Client: Which surface of the target does the binder cover? The target is an adhesin from Gammaproteobacteria, possibly just one domain of it.

Target sequence: MPPDYRGQVSYKDGVEVPHGTKGSVRPDFCNGTTCSIEVKNYDIGKYADNLINNISKQAIERQKHLPNGMQQQVRIDVRGQHLSALQEFKIIRGIVQKSNGIIKREHIRFITK

Starting binder: SRARLDRLRRQFARYQRQFDRQEERYGRLFGPGSEEFRKGFDEFDEENGFEEFSREFERLEREARQ

Predicted complex (target, then binder):
Amino acid sequence: MPPDYRGQVSYKDGVEVPHGTKGSVRPDFCNGTTCSIEVKNYDIGKYADNLINNISKQAIERQKHLPNGMQQQVRIDVRGQHLSALQEFKIIRGIVQKSNGIIKREHIRFITK
Amino acid sequence: SRARLDRLRRQFARYQRQFDRQEERYGRLFGPGSEEFRKGFDEFDEENGFEEFSREFERLEREARQ
Repeated sequence: MPPDYRGQVSYKDGVEVPHGTKGSVRPDFCNGTTCSIEVKNYDIGKYADNLINNISKQAIERQKHLPNGMQQQVRIDVRGQHLSALQEFKIIRGIVQKSNGIIKREHIRFITK
Repeated sequence: SRARLDRLRRQFARYQRQFDRQEERYGRLFGPGSEEFRKGFDEFDEENGFEEFSREFERLEREARQ
């Protein structure tokens, strides 16, 4: 992560709140402009639809509580898996579409190393 | 054949460019998080046949591996 990211800051109604605050959200890492979400290494070939739906639903809910203009990035762990260019695009497309554009294509990263 | 796979790869590149343009356009028009953003993509998908393209492309890639 870039050095200006802070781990596990909680947000509610657009402001930083104490950890454990009811109704708050806690992205894995945030800086002043972007929150990054770490996604576990699941078998993408079998569970792509579930992955897309879960990422998108959570992003929509998180955006309600993040500061206005805060962007969301997702880092999807696929180490040890093979993804074709079409599979990759289908997942990207699904996330962008089902998150209602909250997660942009440029903010979807597949972690292969 | 090589020619058929090359044609599908060019069509895939077109789908990717169209997707990027629609993401930018609908992001400007509706802002992130709006249902109108999703609805715009749903209409675009129905008009462009991506699911049918996707099936054909996957089938041809499997054949090329064998």

Consultant: The three-helix binder covers a target helix, from Ala85 to Lys98, and the loop after it, through Arg105. Hydrophobic residues such as Leu86, Phe89 and Val96 lie there among lysines and arginines. The binder has 66 residues, so any higher number belongs to the target. All the structures and effects on binding I describe are computed, not measured in a laboratory.

Client: The first step changes Phe19 to Gly and Phe50 to Ile. Does this variant lose affinity?

Consultant: Yes, a large loss is predicted, and the binder has no reliable placement. Phe19, in the first helix, originally rests against the target's Phe89, Arg93 and Val96, and Phe50, in the third, against Phe89, Lys90 and Arg93. Removing both rings probably hollows out the interface, though their effects cannot be separated. The starting design remains the reference, meaning the best so far.

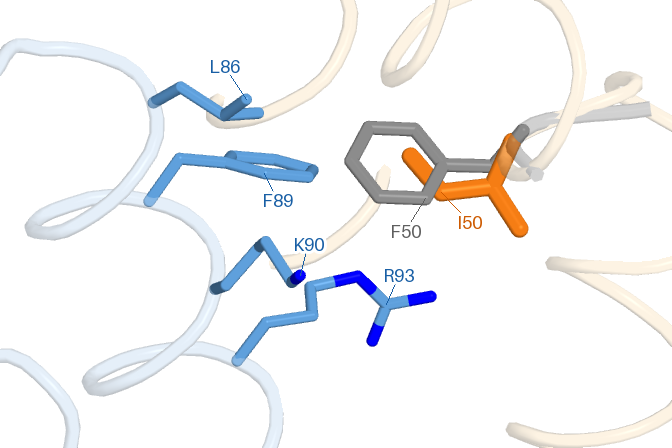
Phe50 to Ile near the target's Leu86, Phe89, Lys90 and Arg93, with the old side chain gray, the new one orange and target residues blue. These views use one predicted model apiece and draw its polar contacts as dashes; the text goes by what most predictions agree on, which may be fewer bonds.

Client: Is the Pro32 to Ala variant worse at binding than the reference?

Consultant: No, it is predicted to be about equivalent, so the reference stays. Either residue, in the binder's loop, only grazes the target's Asn100, Gly101 and Ile102. The proline ring seems to contribute little.

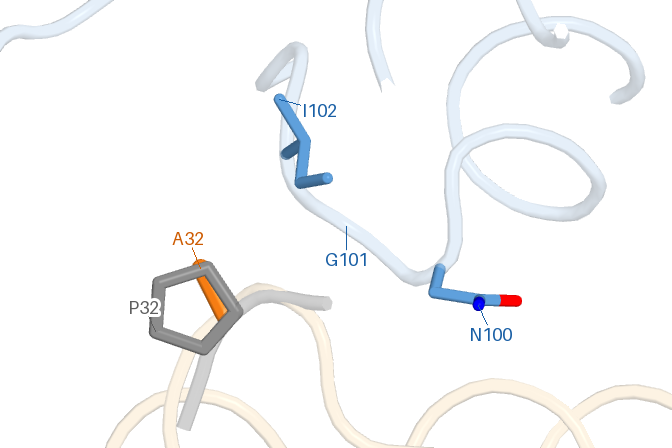
Pro32 to Ala beside the target's Asn100, Gly101 and Ile102.

Client: Is Phe50 to Gln, together with Ser54 to Arg, likely to strengthen binding?

Consultant: No, it probably weakens it greatly, and no trustworthy complex emerges. Glutamine replaces the ring with a polar group, while arginine puts a positive charge where Ser54 hydrogen-bonds to the target's Lys90. Either could be responsible.

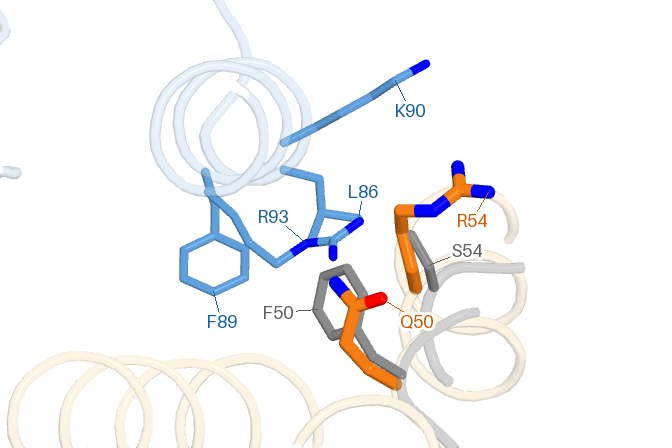
Phe50 to Gln and Ser54 to Arg near the target's Leu86, Phe89, Lys90 and Arg93.

Client: How would you classify binding after Glu47 to Ala: increased, decreased or unchanged?

Consultant: Increased, in the prediction, and this becomes the reference. Neither residue at this second-helix position keeps a steady contact with the target, although Phe50 now also reaches Leu86. Alanine favors helices and may help the binder settle, but the contacts offer no direct explanation.

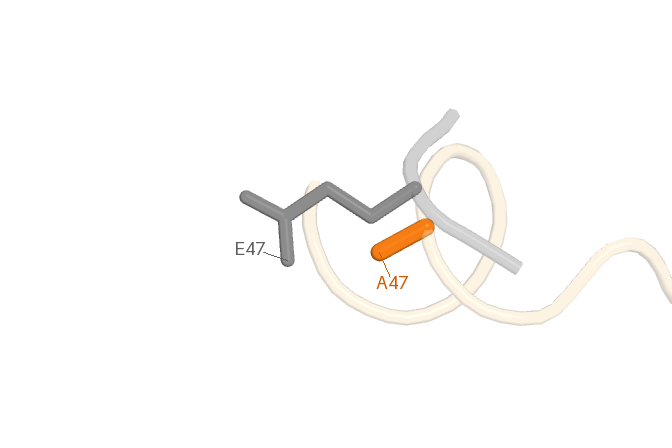
Glu47 to Ala, with no target residue close enough to be drawn.

Client: Does Phe37 to Tyr make the association less stable?

Consultant: Yes, the modelled association is far less stable. Phe37, in the second helix, lies against the target's Val96, Asn100 and Gly101. Tyrosine keeps the last two but loses Val96, and Phe50 slips off Leu86. I infer that this spot has little room or no suitable partner for an added hydroxyl.

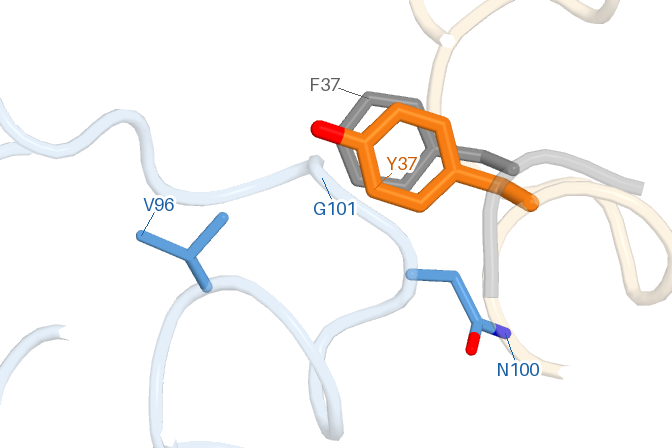
Phe37 to Tyr beside the target's Val96, Asn100 and Gly101.

Client: Does the variant with Gln16 to Glu and Phe19 to Ala lose affinity?

Consultant: Yes, the expected loss is large. Position 16, in the first helix, touches the target's Phe89 either way. Ala19 keeps only Phe89, giving up Arg93, Val96 and Arg105, and the binder's Glu23 loses its hydrogen bond to the Arg105 backbone. New contacts from Tyr15, Gln22 and Pro32 do not compensate. The missing ring is my suspect, but this step does not isolate it.

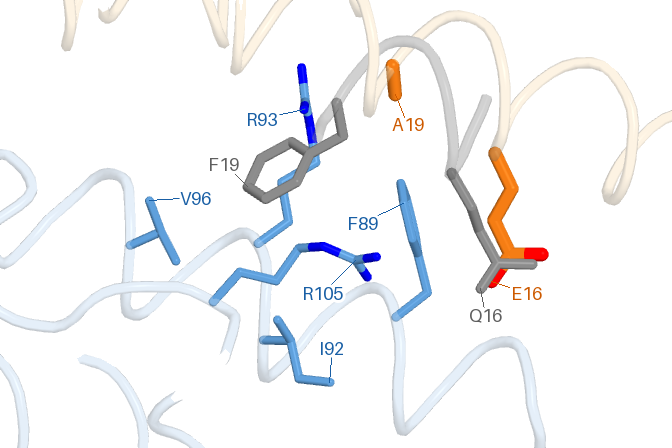
Phe19 to Ala and Gln16 to Glu near the target's Phe89, Ile92, Arg93, Val96 and Arg105.

Client: With Ser34 to Thr and Ser54 to Thr, is binding worse than in the reference?

Consultant: Yes, it is predicted to be much worse. Loop position 34 just brushes the target's Asn100 before and after. Thr54 drops the hydrogen bond to Lys90 and skims Leu86, while the bond to Gln97 passes from the binder's Asp45 to Asp42. Threonine's branched side chain might fit poorly in the helix or the loop; I cannot tell which.

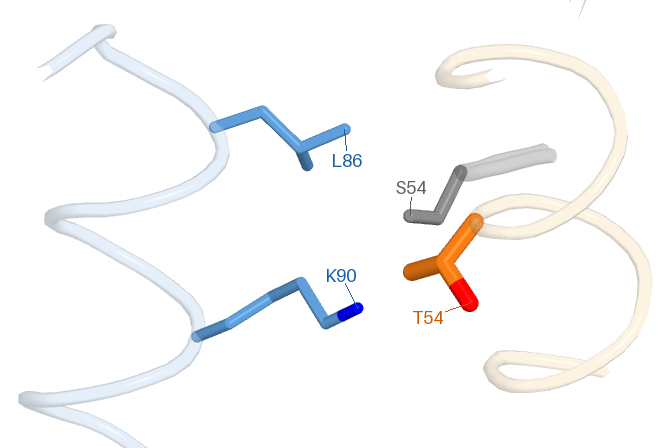
Ser54 to Thr near the target's Leu86 and Lys90.

Client: Is Phe50 to Leu likely to strengthen binding?

Consultant: No, it probably weakens it severely, leaving no dependable binding position. In the reference, Phe50 spans the target's Leu86, Phe89, Lys90 and Arg93. This mutation stands alone and stays hydrophobic, which suggests that the site needs the ring's broad, flat face. That also fits the isoleucine and glutamine variants.

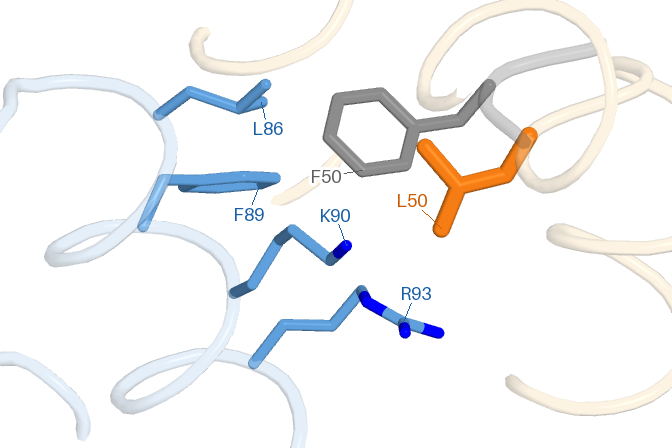
Phe50 to Leu among the target's Leu86, Phe89, Lys90 and Arg93.

Client: How would you classify the effect of Pro32 to Ser with Phe37 to His?

Consultant: Predicted binding is decreased. Ser32 gains closer contact with the target's Ile102 and a hydrogen bond to Lys104, but His37 holds only Gly101, losing Val96 and Asn100. As with tyrosine, a more polar ring leaves Val96, which may outweigh what the serine adds.

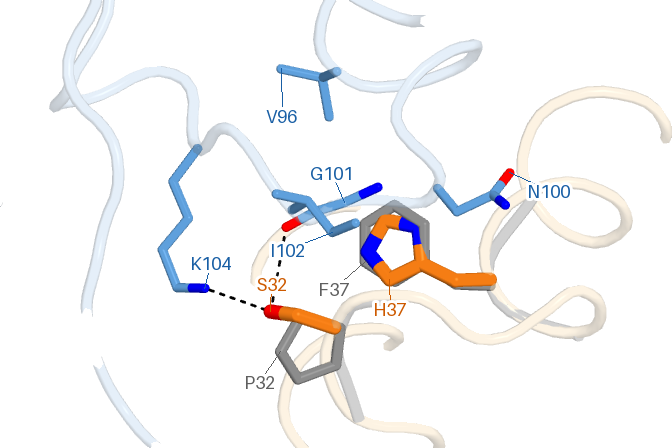
Phe37 to His and Pro32 to Ser near the target's Val96, Asn100, Gly101, Ile102 and Lys104.

Client: Does Gln16 to Met make the association less stable?

Consultant: Yes, it is computed to be less stable. Both residues touch the target's Phe89, though Phe50 loses Leu86 elsewhere. Methionine cannot offer the hydrogen bond that Gln16 makes to Arg105 in the starting design, so a polar tip may suit this position better.

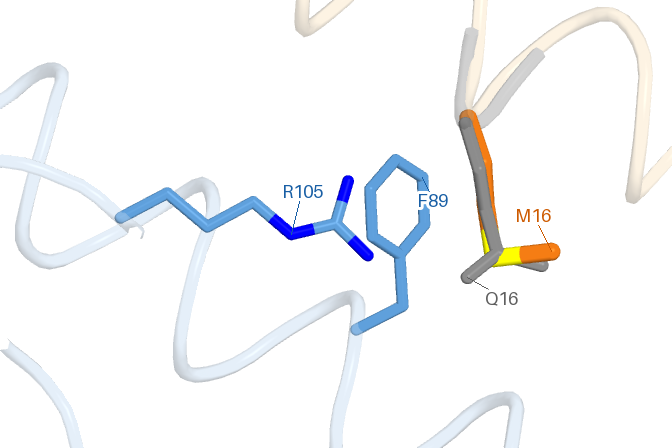
Gln16 to Met near the target's Phe89 and Arg105.

Client: Does the variant with Phe41 to Met and Ser54 to Ala lose affinity?

Consultant: No, predicted affinity is roughly preserved, and the reference is unchanged. Met41, in the second helix, leans on the target's Gln97 as phenylalanine does. Ala54 gives up the hydrogen bond to Lys90 and lightly touches Leu86, which Phe50 leaves. That bond looks dispensable, so its loss alone probably does not explain the threonine result.

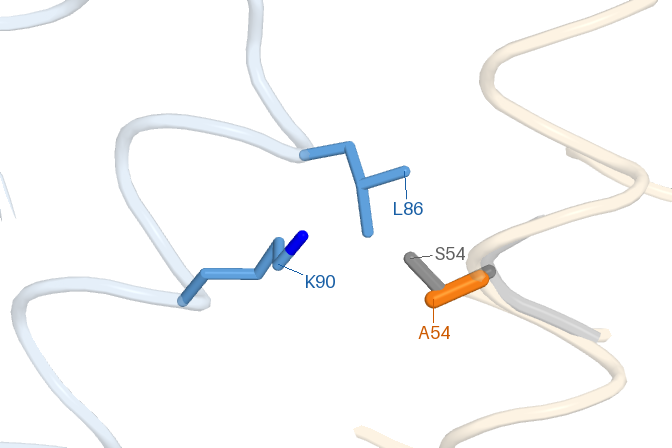
Ser54 to Ala near the target's Leu86 and Lys90.

Client: Is the Phe41 to His variant worse at binding than the reference?

Consultant: Yes, far worse in the prediction. Histidine still meets the target's Gln97, and Phe50 loses Leu86 just as in the previous step, so the contacts do not explain the drop. Since methionine is tolerated there, position 41 may need nonpolar character more than a ring.

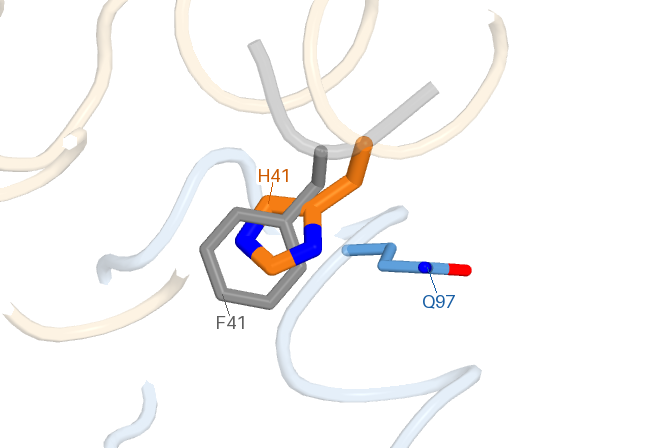
Phe41 to His beside the target's Gln97.

Client: Is Ser54 to Ala with Phe57 to Leu likely to strengthen binding?

Consultant: Yes, likely, and both mutations join the reference. Ala54 again trades the Lys90 bond for a faint touch on the target's Leu86. Leu57, in the third helix, keeps the contact with Leu86, while Phe50 loses it. The binder's Tyr15 now reaches Phe89 and hydrogen-bonds to Arg93. A smaller residue at 57 may let the helices seat better, but the credit belongs to the pair.

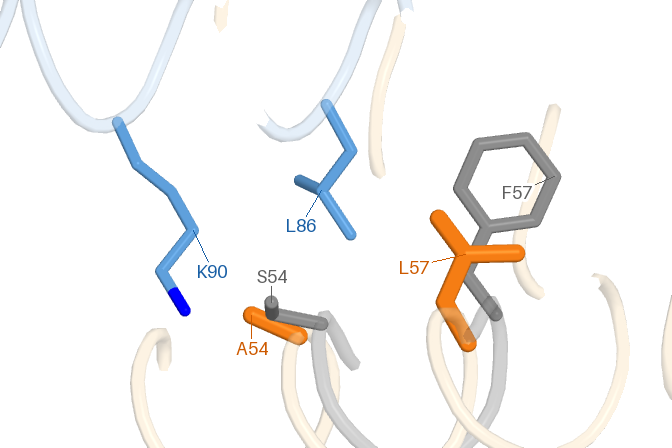
Ser54 to Ala and Phe57 to Leu near the target's Leu86 and Lys90.

Client: How would you classify the effect of Phe41 to Met with Asp42 to Glu?

Consultant: Predicted binding is increased, and both are carried forward. Met41 keeps the contact with the target's Gln97, and the longer Glu42 just reaches it, whereas aspartate has no steady contact. The binder's Asp45 now nestles against Arg93, though Tyr15 loses its bond there. Flexible side chains may fit better around Gln97, but neither mutation is isolated.

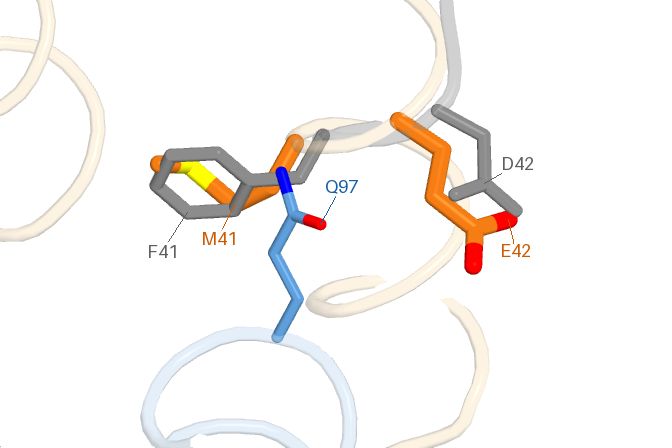
Phe41 to Met and Asp42 to Glu beside the target's Gln97.

Client: Does Glu23 to Arg make the association less stable?

Consultant: Yes, much less stable in the model. Glu23, in the first helix, touches the target's Val96 and Lys104 and hydrogen-bonds to the Arg105 backbone. Arginine touches Val96 and Arg105 but loses that bond, and Gln16 loses its own bond to Arg105. A carboxylate can accept a backbone hydrogen bond and suits these positive neighbors, whereas arginine probably does neither.

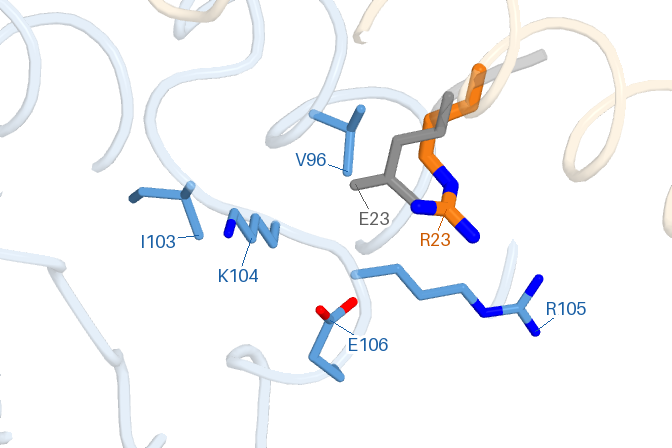
Glu23 to Arg near the target's Val96, Ile103, Lys104, Arg105 and Glu106.

Client: Does the variant combining Asp20 to Glu and Glu23 to Arg lose affinity?

Consultant: Yes, a large loss is predicted. Arg23 finds a salt bridge with the target's Glu106, but the bonds from positions 16 and 23 to Arg105 are gone again. Glu20 only grazes Arg105, where Asp20 forms a salt bridge. Arg23 is already damaging alone, so I cannot judge Glu20 separately.

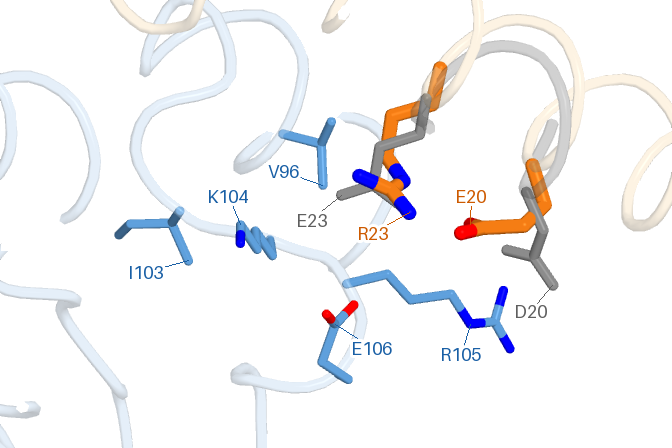
Glu23 to Arg and Asp20 to Glu near the target's Val96, Ile103, Lys104, Arg105 and Glu106.

Client: With Gln16 to Glu and Gly40 to Ala, is binding worse than in the reference?

Consultant: No, it is expected to be equivalent, and neither is kept. Glu16 stays against the target's Phe89 and turns the hydrogen bond with Arg105 into a salt bridge. Position 40, in the second helix, has no lasting target contact either way. This tolerance of Glu16 points toward Ala19 as the cause of the earlier drop, although the reference has changed since.

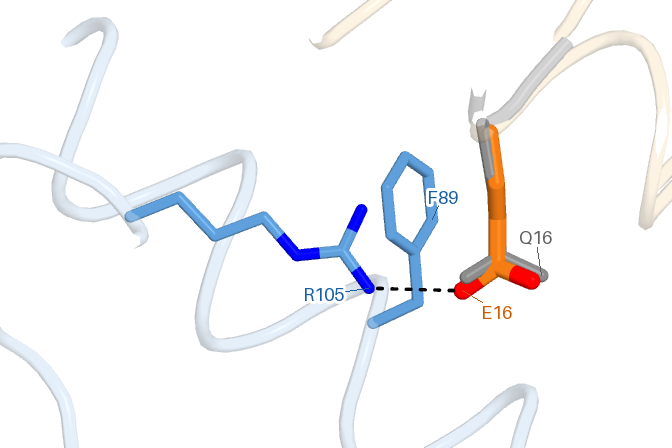
Gln16 to Glu near the target's Phe89 and Arg105.

Client: Is Asp45 to Asn likely to strengthen binding?

Consultant: No, it probably weakens it. Asparagine, in the second helix, still touches the target's Arg93 and hydrogen-bonds to Gln97, but cannot form the salt bridge with Arg93. Met41 also leaves Gln97. Added contacts from Glu42 to Gln97, and from Phe50 and Ala54 to Leu86, do not make up for this, so the charge appears to matter.

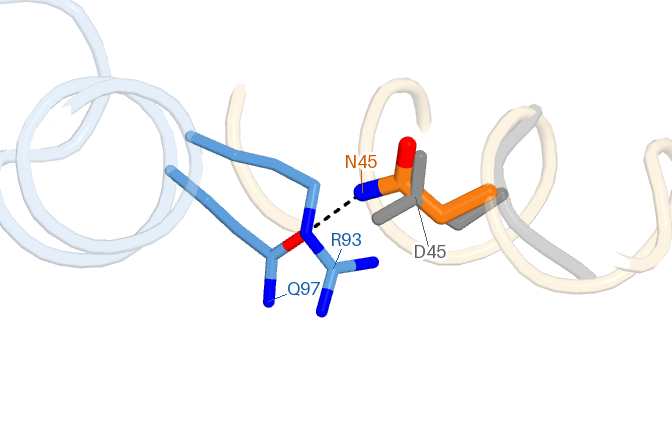
Asp45 to Asn beside the target's Arg93 and Gln97.

Client: Which design comes out best overall?

Consultant: The one carrying Phe41 to Met, Asp42 to Glu, Glu47 to Ala, Ser54 to Ala and Phe57 to Leu. It is predicted to bind far better than the start, with a confidently modelled interface.

Final binder: SRARLDRLRRQFARYQRQFDRQEERYGRLFGPGSEEFRKGMEEFDEANGFEEFARELERLEREARQ

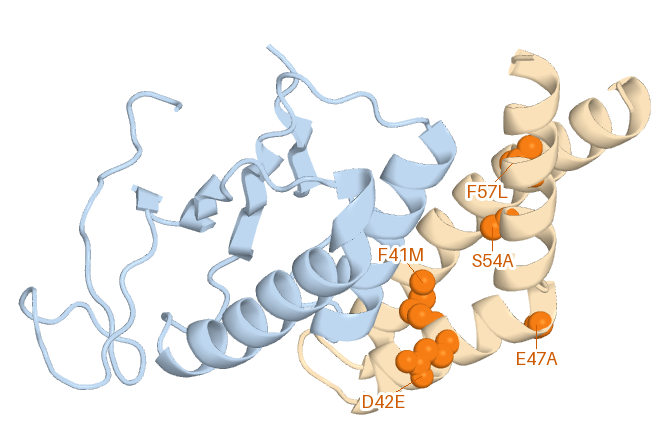
The whole final complex, with the target pale blue, the binder pale orange and the side chains that differ from the start as orange spheres.

Client: What does this target want from a binder?

Consultant: The predictions favor phenylalanine at binder positions 19, 37 and 50, covering the target's Phe89, Val96 and the nonpolar stem of Arg93. The evidence is most direct at 37 and 50. Phe12 also covers Ala85, Leu86 and Phe89, but is never varied.

Around that core, they favor acids facing the target's positive residues: Asp45 at Arg93, and Glu23 at Lys104 and the Arg105 backbone. Asp20, Glu51 and Glu58 add salt bridges to Arg105, Arg93 and Lys90, respectively, though none is tested alone. Position 16 seems to suit glutamine or glutamate. Alanine is favored at 47 and, as pairs, Ala54 with Leu57 and Met41 with Glu42.

They disfavor shrinking the rings at 19 and 50, polar rings at 37 and 41, methionine at 16, a positive charge at 23 and removing the charge at 45.